The target was a winged helix-turn-helix transcriptional regulator from Cytophagales.

Target sequence: MVGQTATRFSACLLFSANALARATTAIGDAAFSRFGLSYSHAYLLSEVAVMPGATPSYLSQQLYLTPSTVTRLIEKLEQKGLVTRRPDGKNTLVYATEAGQALVPAITDAWQQNWDTFKGLLGDEEALKLTERVFKAADALSGKP

Starting minibinder sequence: SEESIYELRRELHRLAGEAAAIMAAADKEEKAELVRLYRAMKQVLRNGDSPENKEEYRRLARAFRKVIRRIERRIERRKRAQ

Every structure and binding outcome here was computed, and none was measured.

The first mutant carried A24N. Ala24, on the binder's first helix, only grazed the target's Gln101. The model suggested that the mutation raised affinity, and the mutant became the running best. Asn24 lay against Gln101 and hydrogen-bonded to it through both side chain and backbone. An amide can donate and accept hydrogen bonds, which probably made it a better partner for glutamine than a methyl group.

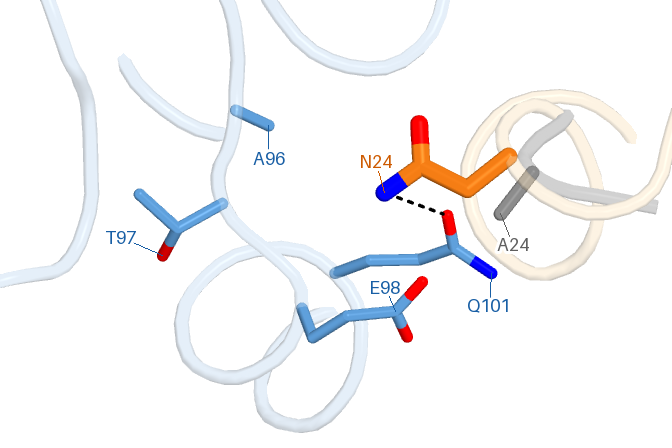
A24N beside target Glu98 and Gln101, with the old side chain in gray, the new one in orange and target residues in blue. These views use one predicted model apiece and draw its polar contacts as dashes; the description keeps to bonds found in a majority of the models.

G17K replaced a first-helix glycine that lightly touched the target's Val104 and Thr108. The mutation was predicted to be strongly affinity-reducing and was dropped. The mutant had no reliable placement on the target. Glycine lets a helix approach another surface closely, and there was probably no room for a long, charged lysine.

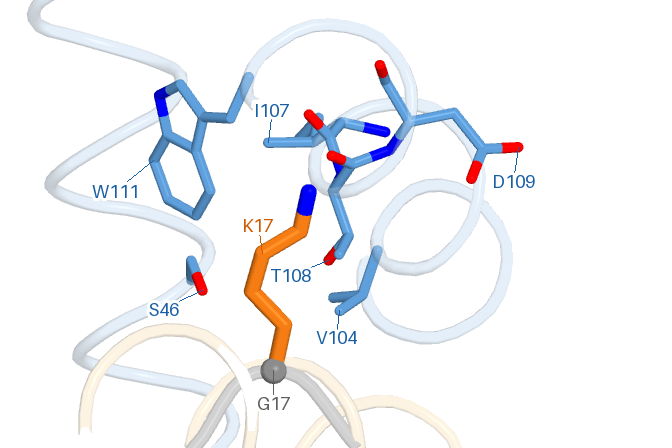
G17K overlaid on the earlier design's pose, near target Val104, Thr108 and Trp111.

R46E reversed the charge of a second-helix arginine that hydrogen-bonded to the backbone of the target's Pro145. The predicted change in binding was essentially nil, so Arg46 stayed. Glu46 made no lasting contact with the target. The lost bond evidently mattered little, perhaps because chain ends such as Pro145 tend to be mobile.

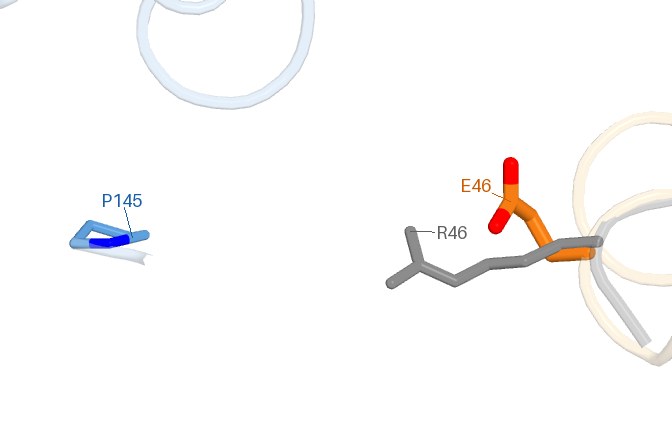
R46E with target Pro145.

Y38F removed the hydroxyl from a second-helix tyrosine that hydrogen-bonded to the target's Glu47 and rested on Glu47, Val50 and Met51. The model put affinity far lower than before, and the tyrosine was retained. Phe38 kept the packing but could not make the hydrogen bond, and the binder's Asn24 also lost its bonds to target Gln101. The hydroxyl probably both satisfied a partly covered carboxylate and helped position the binder.

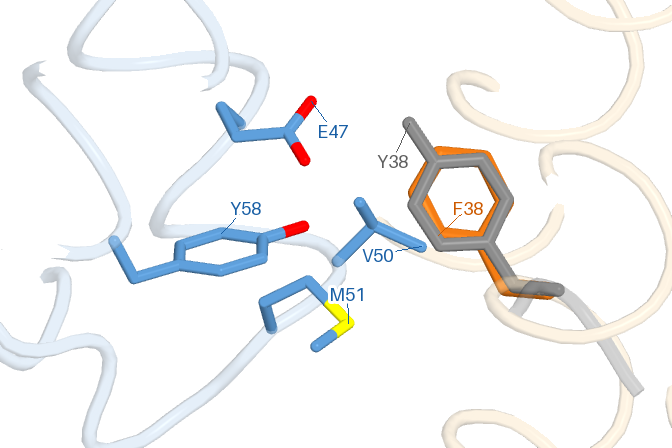
Y38F among target Glu47, Val50, Met51 and Tyr58.

A16I+K42R altered both helices. Ala16 brushed the target's Val50, while Lys42 formed a salt bridge with its Glu47 and hydrogen bonds with its Tyr58 and Gln62. The pair was predicted to be severely affinity-reducing and was set aside. Arg42 preserved the lysine's interactions and leaned on Tyr58, and Ile16 packed against Val50. However, the binder's Ala20 came away from target Ala49 and Val50, and its Met23 from target Pro52. Added bulk may have displaced the first helix, though neither mutation could be blamed alone.

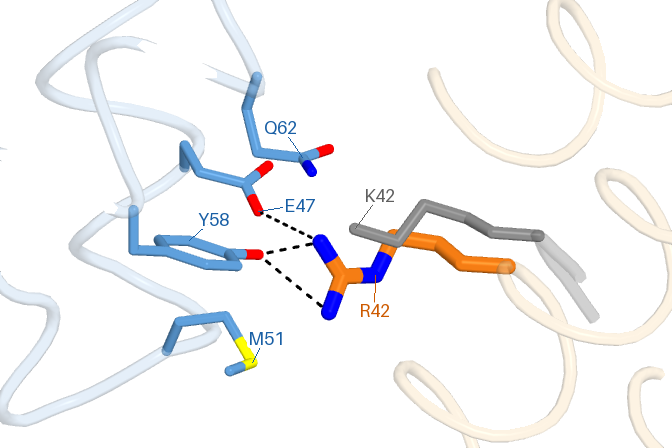
K42R with target Glu47, Tyr58 and Gln62.

R39Q changed a second-helix arginine that just reached the target's Met51. The computed change in binding was negligible, and the running best stood. Gln39 packed against Met51, while the binder's Arg46 let go of target Pro145. The positive charge at position 39 therefore seemed dispensable.

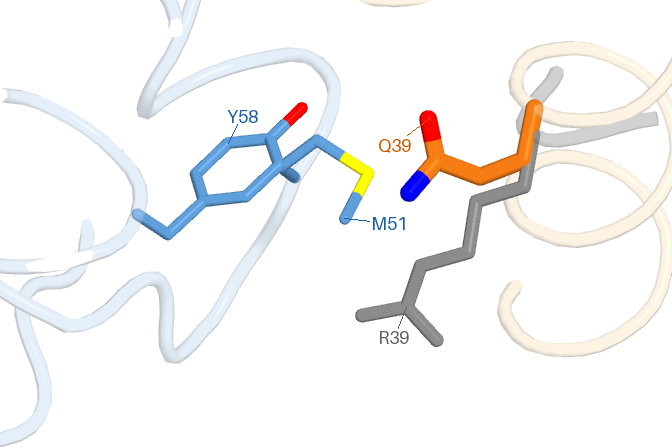
R39Q near target Met51 and Tyr58.

A20W+V35F introduced an aromatic residue into each helix. Ala20 sat against the target's Ala49, Val50 and Val104, and Val35 against its Met51. The model suggested that the pair left affinity much lower, and it was discarded. No dependable bound arrangement emerged. Tryptophan could plausibly have overfilled the space that held alanine, but Phe35 may also have contributed.

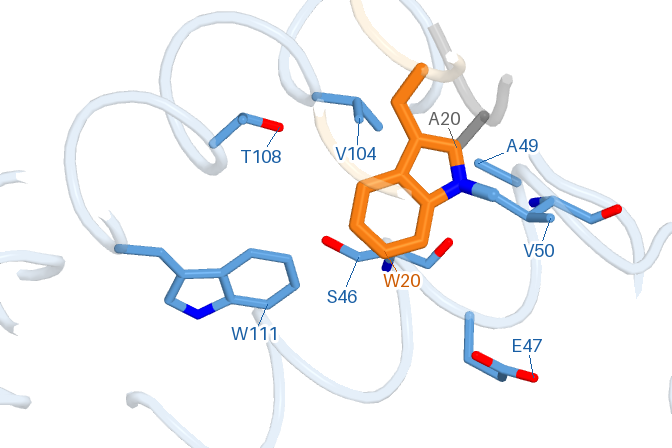
A20W among target Ala49, Val50, Val104 and Trp111.

In A16I+M23Q, both mutations lay on the first helix, where Ala16 skimmed the target's Val50 and Met23 covered its Val50 and Pro52. The combination was predicted to be heavily affinity-reducing and was not kept. Ile16 packed on Val50, while Gln23 traded the methionine's nonpolar contacts for a hydrogen bond to the backbone of target Ala49 and contact with Gln101. The binder's Asn24 lost its backbone bond to Gln101, and its Ala20 again left Ala49 and Val50. That repetition cast suspicion on the branched Ile16 as a wedge, although it was never tried alone.

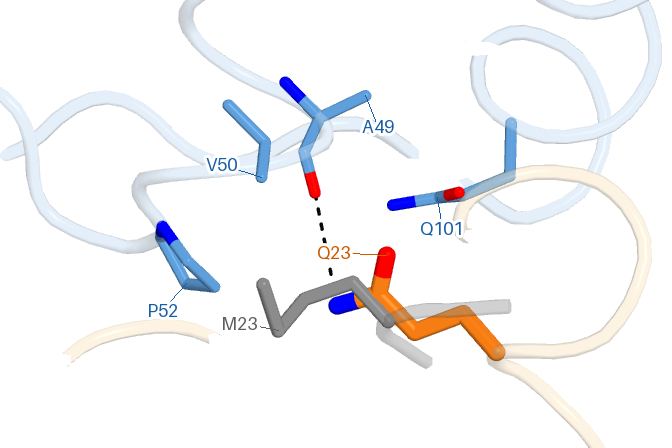
M23Q with target Ala49, Val50, Pro52 and Gln101.

Y6R replaced a tyrosine near the start of the first helix that lay against the target's Glu132. The predicted change in binding was a large decrease, so Tyr6 remained. The model could not place this mutant with confidence. Arginine might have been expected to pair with the glutamate, but the result hinted that the site depended more on a ring's packing surface than on opposite charges.

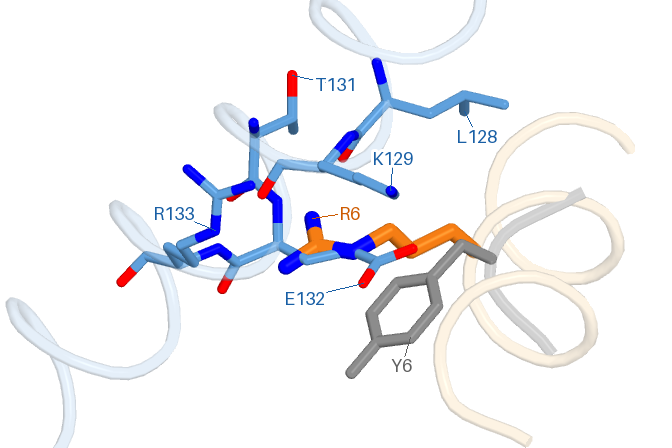
Y6R superimposed on the earlier design's pose, near target Leu128, Thr131 and Glu132.

N24L exchanged the asparagine that touched and hydrogen-bonded to the target's Gln101 for a nonpolar residue of similar size. According to the model, affinity fell sharply, and Asn24 was kept. The complex no longer had a well-defined arrangement. Leucine cannot hydrogen-bond through its side chain, so asparagine's advantage over alanine probably came from polarity rather than size.

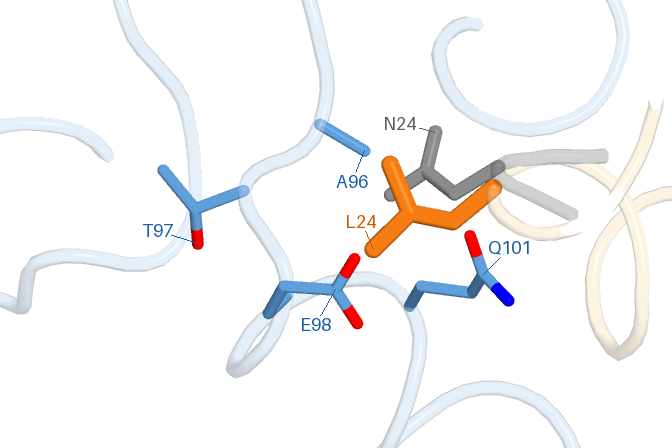
N24L laid over the earlier design's pose, beside target Glu98 and Gln101.

H13F changed a first-helix histidine that rested on the target's Trp111. The mutation was predicted to be affinity-enhancing and joined A24N in the running best. Phe13 kept Trp111 and also reached target Tyr43. Elsewhere, the binder's Arg10 gained contact with Trp111, and its Asn24 with target Glu98. A larger, less polar ring probably suited these aromatic neighbors, being cheaper to remove from water than histidine.

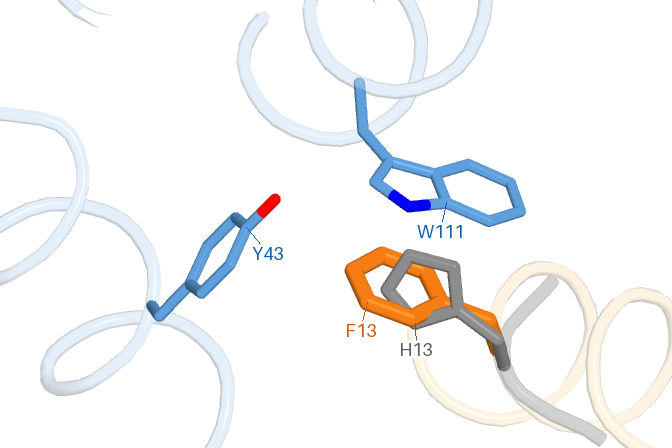
H13F with target Tyr43 and Trp111.

A21L enlarged a first-helix alanine that touched the target's Pro105 and made a backbone hydrogen bond to its Gln101. The computed change in binding was a decrease, and the mutation was left behind. Leu21 still met Pro105, but the backbone bonds to Gln101 from binder positions 21 and 24 disappeared. The larger side chain may have held the helix too far from the glutamine.

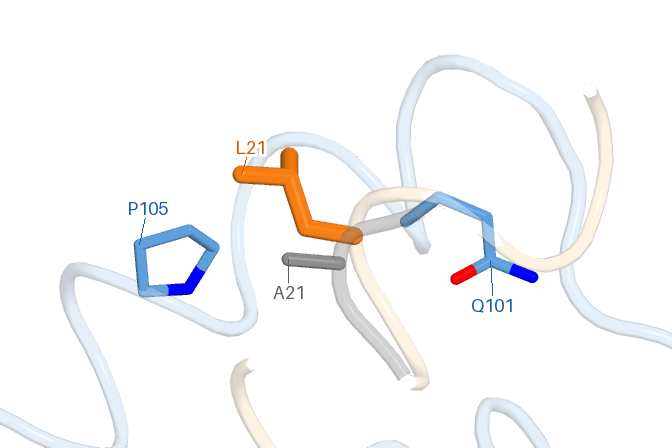
A21L beside target Gln101 and Pro105.

A20Y changed only the binder alanine nestled against the target's Ala49, Val50 and Val104. The model indicated far lower affinity, leaving the running best unchanged. It found no convincing way to seat the mutant. With no accompanying mutation, this was more direct evidence that the site lacked room for a large ring.

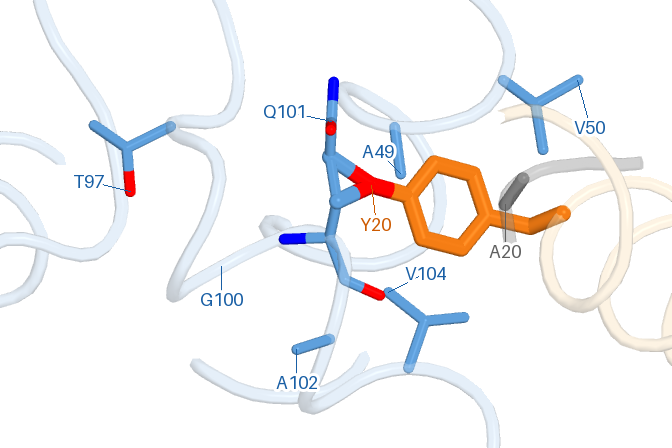
A20Y among target Ala49, Val50, Gln101 and Val104.

E7L+A20Q altered the first helix at Glu7, which scarcely touched the target's Leu128, and at Ala20, which faced its Ala49, Val50 and Val104. The pair was predicted to be strongly affinity-reducing and was abandoned. Leu7 found no consistent partner. Gln20 kept the alanine's contacts and hydrogen-bonded to the backbone of target Ser46, but the binder's Ala21 lost target Gln101 and Pro105, and its Met23 lost target Pro52. Crowding at position 20 was a plausible cause, though the two mutations were not separated.

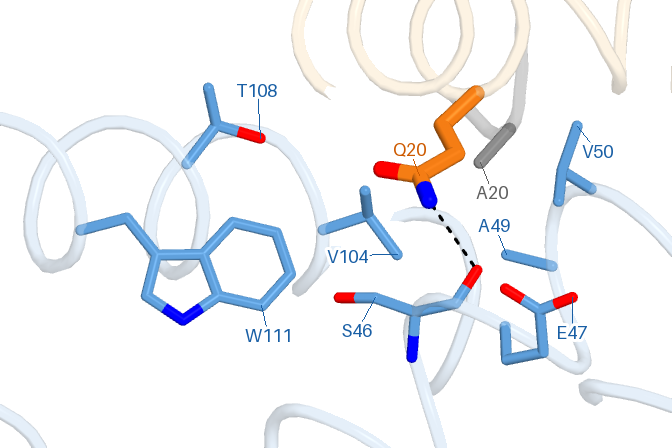
A20Q with target Ser46, Ala49, Val50 and Val104.

E7Q neutralized the same binder glutamate at the fringe of the target's Leu128. The prediction showed no appreciable change in binding, so Glu7 stayed. Gln7 settled against Leu128, while hydrogen bonds from the binder's Asn24 to target Glu98 and from its Arg46 to target Pro145 dropped out. The charge at position 7 appeared to matter little.

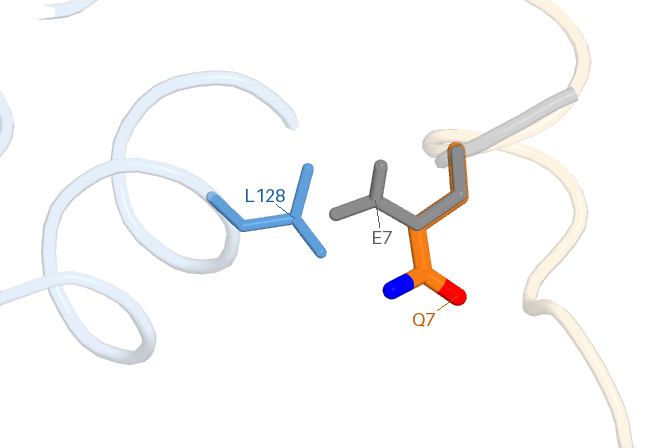
E7Q next to target Leu128.

Y6F+R10Q changed successive turns of the first helix. Tyr6 lay on the target's Leu128 and Glu132, and Arg10 on its Trp111 and Trp115. The model suggested that the pair left affinity higher than before, and this mutant became the running best. Phe6 retained the tyrosine's contacts and added Trp115 and Thr131, while Gln10 stayed against both tryptophans. The binder's Met23 also gained a backbone hydrogen bond to target Gln101. Shedding a hydroxyl and a charge may have eased packing on this largely nonpolar patch, but the credit belonged to the pair.

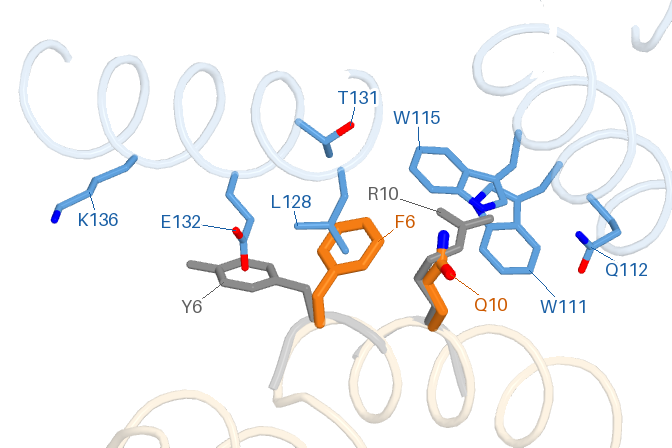
Y6F+R10Q with target Trp111, Trp115, Leu128, Thr131 and Glu132.

A20M+R39N replaced the binder's Ala20, which touched target Ala49, Val50 and Val104, and its Arg39, which lay on target Met51. The combination was predicted to be sharply affinity-reducing and was not adopted. Both new residues kept those contacts, yet the binder's Ala21 again lost target Gln101 and Pro105, and its Met23 lost target Pro52. The same losses had accompanied Gln20, suggesting that even a flexible side chain here pushed the helix away. A contribution from Asn39 could not be excluded.

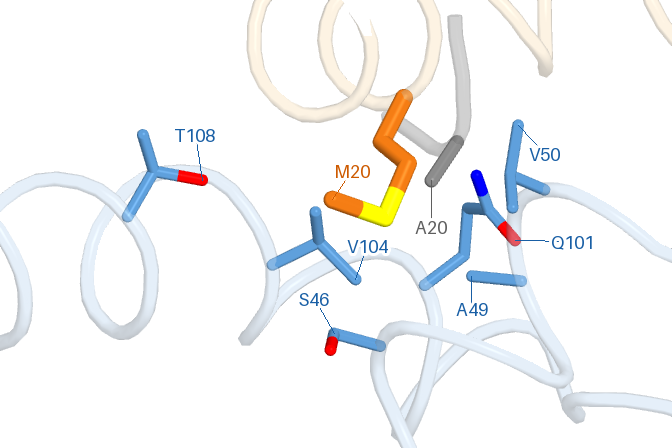
A20M among target Ala49, Val50 and Val104.

K42Y replaced the second-helix lysine that formed a salt bridge with the target's Glu47 and hydrogen-bonded to its Tyr58 and Gln62. The predicted change in binding was a steep decrease, and Lys42 was retained. Tyr42 touched and hydrogen-bonded to Gln62 but gave up Glu47 and Tyr58, and the binder's Ala21 and Met23 lost their backbone bonds to target Gln101. A neutral ring apparently could not replace the lysine's polar network. The earlier Arg42 mutant had kept that network and still fared poorly, though it also carried Ile16.

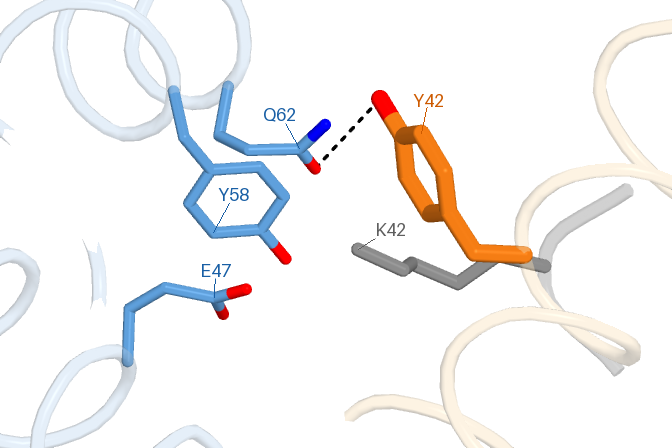
K42Y with target Glu47, Tyr58 and Gln62.

The best design overall carried Y6F+R10Q+H13F+A24N. It was predicted to bind far better than the starting design, with a confidently modelled interface.

Final sequence: SEESIFELRQELFRLAGEAAAIMNAADKEEKAELVRLYRAMKQVLRNGDSPENKEEYRRLARAFRKVIRRIERRIERRKRAQ

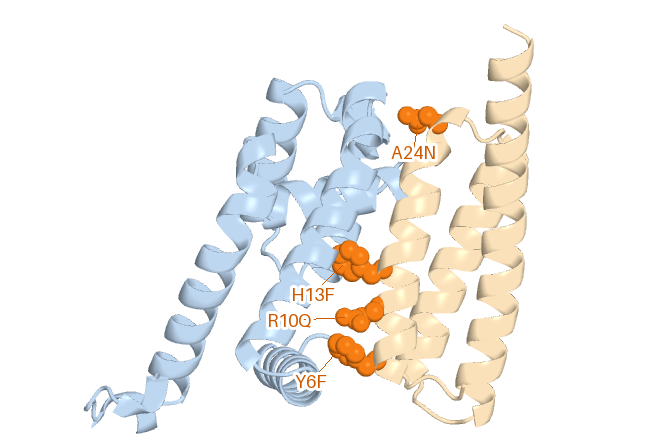
The whole final complex, with the target in pale blue, the binder in pale orange and side chains that differ from the start as orange spheres.

Along the binder's first helix, the predictions favored nonpolar rings at positions 6 and 13, with Phe6 on the target's Trp115, Leu128, Thr131 and Glu132, and Phe13 on its Tyr43 and Trp111. Gln10, introduced together with Phe6, covered both tryptophans, while Arg14 lay on Trp111 and hydrogen-bonded to target Gln112. The middle of this helix seemed to need small residues: glycine at 17 and alanine at 20 and 21, and probably at 16. These likely let Met23 reach the target's Val50 and Pro52, and let a polar amide at 24 bond to its Glu98 and Gln101.

On the second helix, the predictions favored the hydroxyl of Tyr38 and the positive charge of Lys42, both directed at the target's Glu47, with the lysine also bonding to its Tyr58 and Gln62. Val35, Tyr38 and Arg39 covered target Met51. Binder positions 7, 39 and 46 each tolerated a polar substitution without predicted gain. The changes to avoid were arginine at 6, leucine at 24, loss of the partners for Glu47, and added bulk where the first helix ran close to the target, since a new local contact there repeatedly came at the expense of its neighbors.